# Nanobody variants against a Lacticaseibacillus PTS EIIA domain

The starting design was a 112-residue nanobody (VHH) modelled against a PTS EIIA type-2 domain-containing protein from Lacticaseibacillus.

Target: MLATYTNLNAISTNQDYSTASTALHAAGTLLERGGFSNPAYTDAILDNYQHNGAYFVIAPGIALPHARPIGVLKSGISILTLKTPLDFGNTANGPADLIVALAATGNNDHLALLSQLVTTLSDRWRYQQLVAAESAAALYQLLE

Starting design: EVQLVESGGGLVQAGGSLRLSCVASGISELSPVLAWYRQPPGNERDWVATIIDGDTMYADSVKGRFTVSRDNAKNTLYLQMNSLEPEDTATYYCWDNLREIWGQGTLVTVSS

The predicted pose of the binder on its target:
């Protein structure tokens, strides 16, 4: 269950950001608050965006930012939802309002996290429930 | 130069099946994230499915009827379309998310 890979400190709902970089910084900071990473990982996520663009926007509404595991302390995810979908520059998928940053200590954990995330979000009803959650506690209960 | 070329489109009766292919040339390996989109006549391009390595996501309108897959040895992305409906009529495009390139499209027409 995704709930085992996150906690209330790593979840923030109904936020607004004016730029892609500030939203990615917020998603990385949530990983830090959750105990999954240190600031080096947040920097790595931002560097990845600068160099590779919006590769992490994988379907309409859904962004899965991640980087090489520099500064990853423990495998887990942060979850950030936005009031207004934000344009990261992915012309095929458009803007995103569900941002799930992934931190994994090894390749096996990365594949497991990614697989569980994609399985959960493959149901667009589940995606809609997550972005509609009014609080971190409500969102966390949806992952149980 | 990297190019994506779709094939397999055509005319099919409602309830029928088609398999689309998207062959990537000019690369040594497929990107981790690939997708199918479709553009119905006179409408915007709509997301159909994404494949991330071996994991898949589908639009609600095609879930259970369409299956996306990849063959890394052939640098090919596939879309198996079953139980086709007239609403599936569209030009289908493959998309390489990392390289940000589209294929030229292949037309699927589903008649009632």
């Amino acid at each position: 269950m995704l709930a085992t890979y996150t906690n209330l400190n790593a979840i923030s709902t109904n936020q607004d950001y004016s730029t892609a970089s500030t939203a990615l910084h917020a998603a990385g900071t949530l990983l830090e608050r959750g105990g999954f990473s240190n600031p080096a990982y947040t920097d790595a996520i931002l560097d990845n965006y600068q160099h590779n663009g919006a590769y992490f926007v994988i379907a309409p509404g859904i962004a899965l930012p991640h980087a090489r595991p520099i500064g990853v302390l423990k495998s887990g995810i942060s979850i950030l939802t936005l009031k207004t979908p934000l344009d990261f520059g992915n012309t095929a998928n458009g803007p995103a309002d569900l941002i799930v940053a992934l931190a994994a200590t090894g390749n096996n954990d990365h594949l497991a996290l990614l697989s569980q995330l994609v399985t959960t979000l493959s149901d667009r009803w589940r995606y809609q429930q997550l972005v509609a959650a009014e609080s971190a506690a409500a969102l966390y209960q949806l992952l149980e | 130069e990297v190019q994506l070329v779709e094939s397999g489109g055509g005319l099919v009766q409602a309830g029928g099946s088609l398999r689309l292919s998207c062959v990537a040339s000019g690369i040594s390996e497929l990107s981790p994230v690939l997708a199918w989109y479709r553009q119905p006549p006179g409408n915007e391009r709509d997301w159909v499915a994404t494949i991330i390595d071996g994991d898949t996501m589908y639009a609600d309108s095609v879930k259970g009827r369409f299956t996306v897959s990849r063959d890394n040895a052939k640098n090919t992305l596939y879309l198996q379309m079953n139980s086709l409906e007239p609403e599936d009529t569209a030009t289908y495009y493959c998309w390489d998310n990392l390289r940000e390139i589209w294929g030229q499209g292949t037309l699927v027409t589903v008649s009632s």

Numbering runs sequentially along each chain, without an antibody scheme. The nanobody's CDR2 lay against target I58, A59 and the helix around V118. Its CDR3 and neighbouring framework met the target loops around Y55 and A92.

Nothing was measured in a lab: every structure and effect was a computed prediction. Each variant was built on, and compared with, the best design so far.

## 1. L98R+E100Q

L98R+E100Q, both in CDR3, was predicted to boost binding and was kept. Position 98 only grazed target Y55, before and after. E100 had brushed target A54, and Q100 also came within reach of G89, N90 and T91. A neutral amide may suit that loop better than an acid, but neither change was isolated.

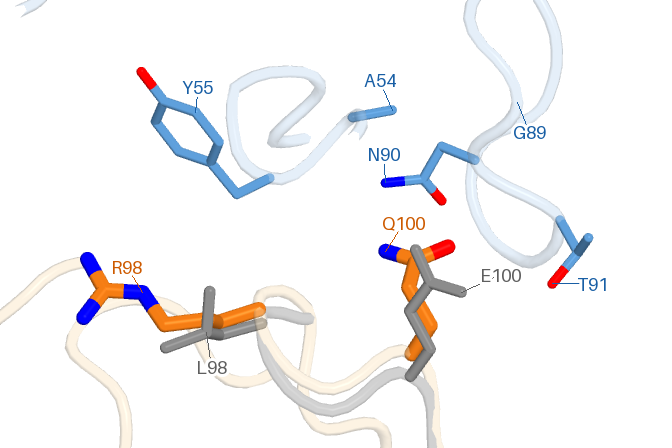
L98R+E100Q near target A54, Y55 and G89 to T91, with old side chains gray, new ones orange and target residues blue. In every panel, a dashed line is a polar contact in that particular model; the discussion ignores those that don't recur across predictions.

## 2. N97A

N97A was expected to reduce affinity sharply. N97, in CDR3, had hydrogen-bonded to the backbone of target Y55 and V57, and to N90 and N93, bridging two loops. Alanine's methyl group cannot make such bonds, which probably explains why the variant could not be placed reliably.

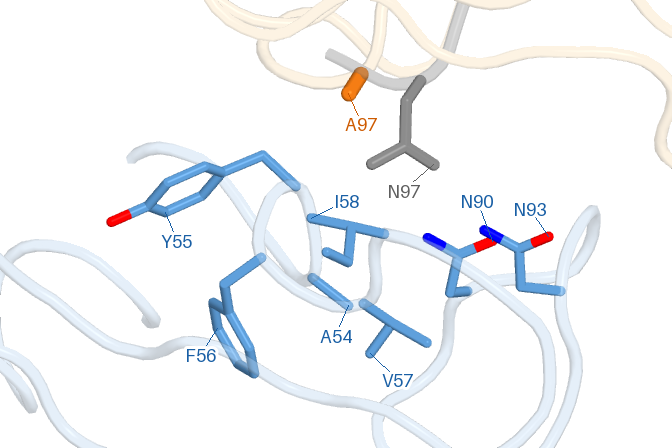
N97A with target A54 to I58, N90 and N93.

## 3. I52F+T56I

By the model, the CDR2 variant I52F+T56I was far less likely to bind. I52 had nestled against target I58, L114 and V118, while T56 lightly touched V118 and S122. No dependable complex emerged. Phenylalanine may have been too bulky for isoleucine's place, though T56I could also have been responsible.

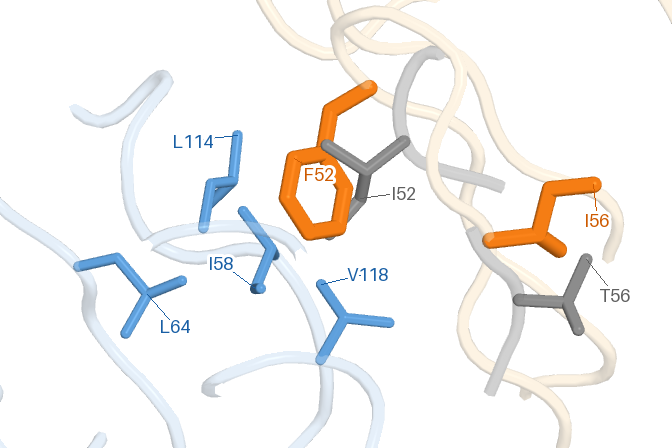
I52F+T56I with target I58, L64, L114 and V118.

## 4. T50R+Y58E

T50R+Y58E, also in CDR2, was predicted to diminish binding greatly, leaving its position on the target uncertain. T50 had hydrogen-bonded to the backbone of target I58, and Y58 had skimmed S122 and R124. A long, charged arginine may not fit where a small hydroxyl met the backbone, but the changes were not separated.

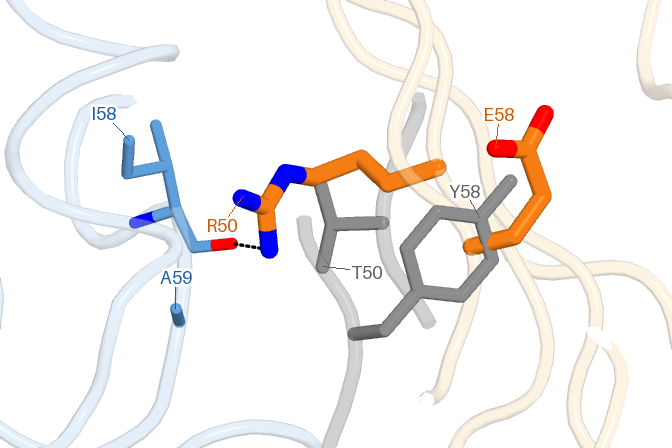
T50R+Y58E beside target I58 and A59.

## 5. I52E+Q100E

For I52E+Q100E, expected affinity fell steeply, and no binding mode could be trusted. Q100E restored the starting residue at the edge of the interface. I52E was the likelier cause, since it put a charge where isoleucine had met the hydrophobic target residues I58, L114 and V118.

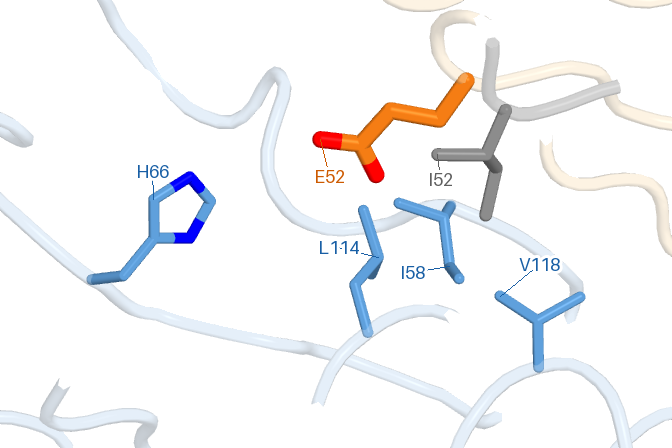
I52E among target I58, H66, L114 and V118.

## 6. N97W

N97W made binding much less likely in the model, which found no convincing placement. Tryptophan is far larger than asparagine and has just one hydrogen-bond donor in its side chain. It presumably could not reproduce the links to target Y55, V57, N90 and N93.

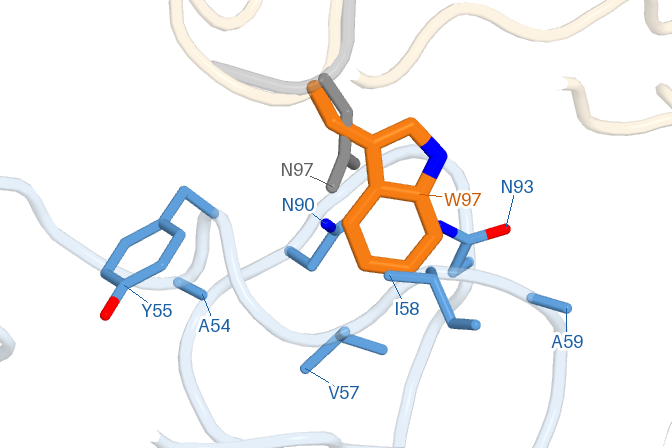
N97W laid onto the earlier design's pose, with target A54, Y55, V57 to A59, N90 and N93.

## 7. M57Q

A large loss of binding was predicted for M57Q. This CDR2 methionine had rested against target A59, V118, L121 and S122, and the variant had no well-defined pose. Glutamine is similar in length, so its polar amide was the likely problem on this mostly hydrophobic patch.

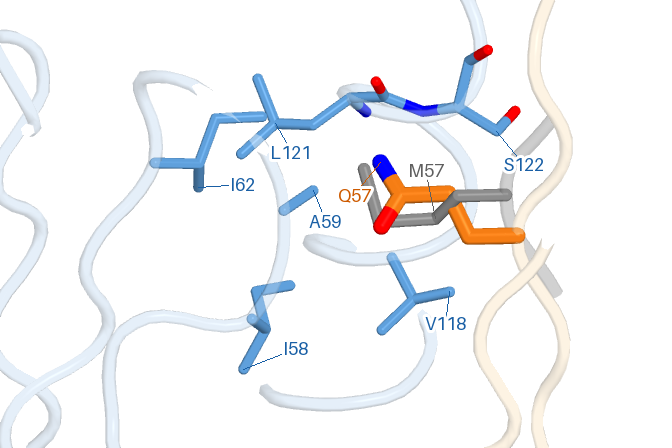
M57Q with target I58, A59, I62, V118, L121 and S122.

## 8. D55F

D55F was expected to enhance affinity greatly and became the best design so far. D55, in CDR2, had hydrogen-bonded to target S115 and lain against S115 and V118. Phenylalanine lost the bond but kept both neighbours and added L114. Covering the helix's hydrophobic face with a ring was apparently worth more than the hydrogen bond.

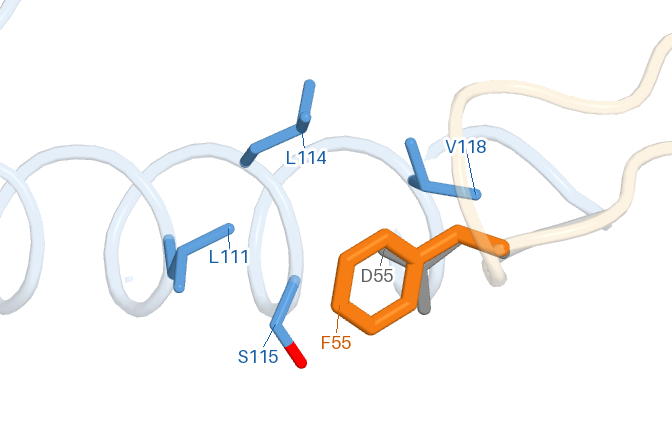
D55F against target L111, L114, S115 and V118.

## 9. Q100N

Q100N was predicted to diminish binding severely, and the modelled complex became unreliable. By this stage, Q100 in CDR3 lay against target N90. Asparagine is one methylene shorter and may have fallen short, though that contact alone hardly explains so large an effect.

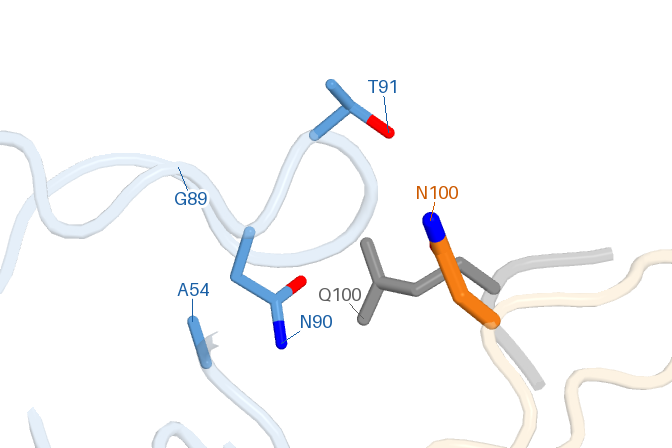
Q100N near target A54, G89, N90 and T91.

## 10. M57W

With M57W, the nanobody was far less likely to bind, by the model, and had no credible pose. M57 had been in contact with target A59 and L121. Tryptophan is also hydrophobic, but its rigid double ring was probably too large for the space between loop and helix.

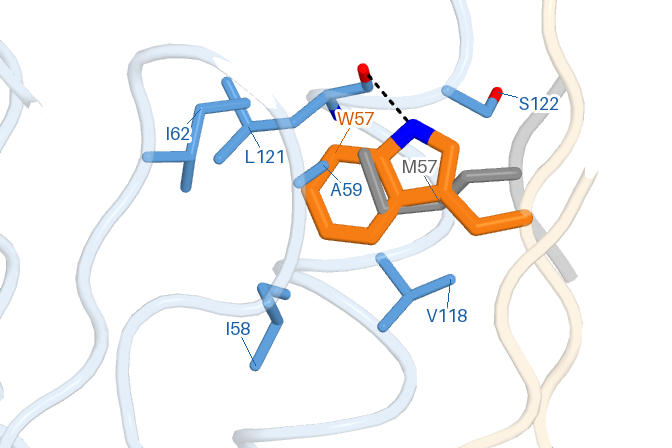
M57W with target I58, A59, I62, V118, L121 and S122.

## 11. N97L

N97L brought a large drop in expected affinity, with no trustworthy complex. Leucine is close to asparagine in size but cannot hydrogen-bond through its side chain to target Y55, V57, N90 or N93. Together with the alanine and tryptophan variants, this suggested that the position needed the amide itself.

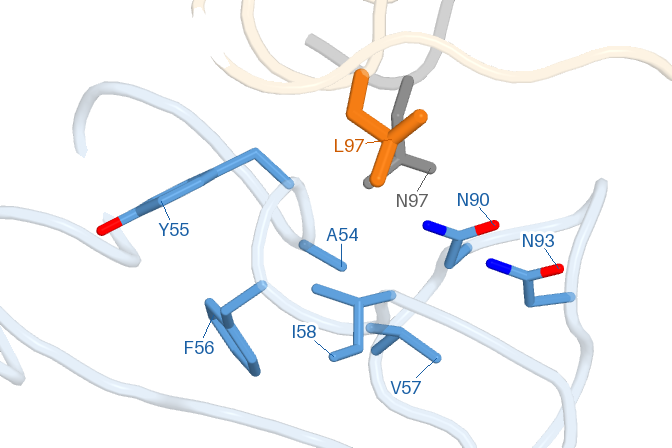
N97L with target A54 to I58, N90 and N93.

## 12. D53E+M57L

The CDR2 pair D53E+M57L was predicted to boost binding and was carried forward. D53 had only brushed target L114, whereas the longer E53 lay against L111. Leucine at 57 kept the contact with target L121 and exchanged A59 for V118. Both changes plausibly improved the fit along the helix, and neither could be credited alone.

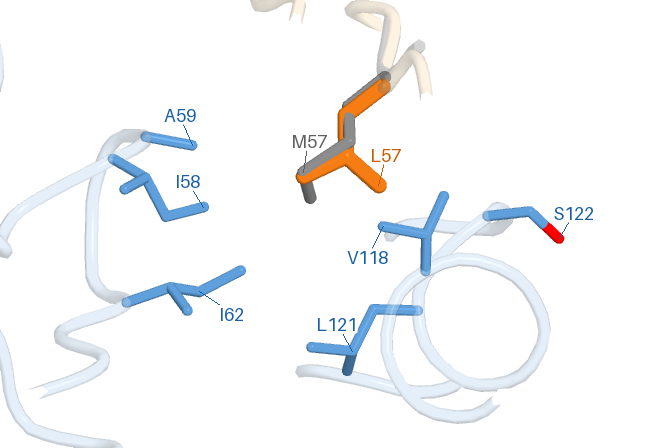
M57L with target I58, A59, I62, V118, L121 and S122.

## 13. T50V+W95Y

T50V+W95Y was expected to reduce affinity considerably. Valine, which lacks threonine's hydroxyl, lost the CDR2 hydrogen bond to the backbone of target I58 and kept only slight contact there. In CDR3, Y95 still met target A92, as W95 had, but framework Y37 lost its bonds to the backbone of A92 and N93. Either change may have contributed.

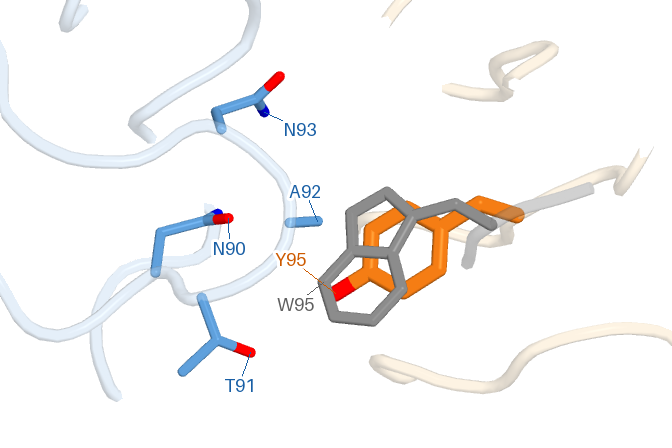
W95Y beside target N90 to N93.

## 14. L57G+Y58E

The model rated L57G+Y58E much less likely to bind. L57 had sat against target V118 and L121, while glycine merely skimmed V118 and S122. Position 58 traded a faint contact with target R124 for one with S122. Farther away, binder Y37 lost its bonds to the backbone of target A92 and N93, and binder N97 lost its bond to N93. Removing the leucine may have loosened the whole interface, though Y58E could have played a part.

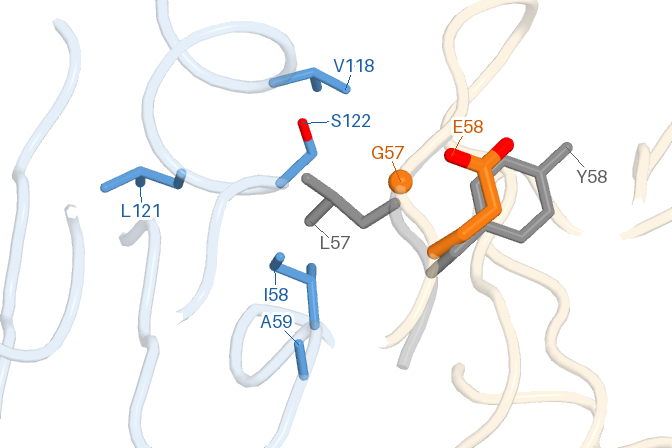
L57G+Y58E with target I58, A59, V118, L121 and S122.

## 15. W95F

W95F was predicted to diminish binding substantially. Phenylalanine still lay against target A92, but binder Y37 lost its bond to the backbone of target N93, and binder N97 also lost its bond to that residue. Since W95Y had accompanied a similar loss at Y37, the larger tryptophan ring may have supported these neighbouring bonds.

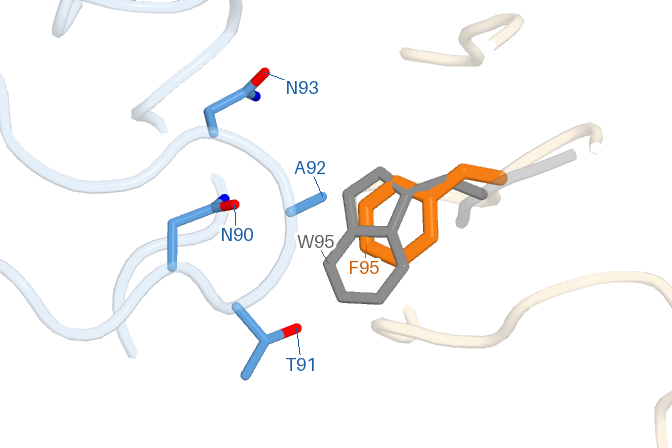
W95F beside target N90 to N93.

## The best design and what the target favors

The best design overall was variant 12, carrying D53E+D55F+M57L+L98R+E100Q. Its modelled interface was confident, and its predicted binding was far better than the starting design's.

Final design: EVQLVESGGGLVQAGGSLRLSCVASGISELSPVLAWYRQPPGNERDWVATIIEGFTLYADSVKGRFTVSRDNAKNTLYLQMNSLEPEDTATYYCWDNRRQIWGQGTLVTVSS

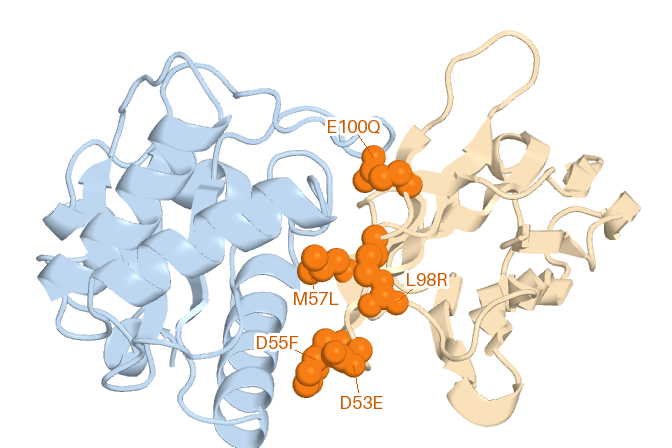
The whole final complex, with the target pale blue, the binder pale orange and side chains that differ from the start as orange spheres.

Along target L114, V118 and L121, the predictions favored hydrophobic side chains of the right size: phenylalanine at binder position 55 and leucine or methionine at 57. They also favored keeping I52 and T50 against target I58, although these were only changed in pairs. E53, beside target L111, likewise came as part of a pair.

At the target loops, the predictions favored asparagine at binder position 97 for its hydrogen bonds, tryptophan at 95 against target A92, and glutamine over asparagine at 100. Framework Y37, W47, K63 and W102 also made contacts but were never varied.

By these predictions, the changes to avoid were replacing N97, shrinking the ring at 95, shortening Q100, and placing a polar or oversized side chain at 57. Paired changes argued more tentatively against charge or extra bulk at 50 and 52, losing the hydroxyl at 50, and glycine at 57.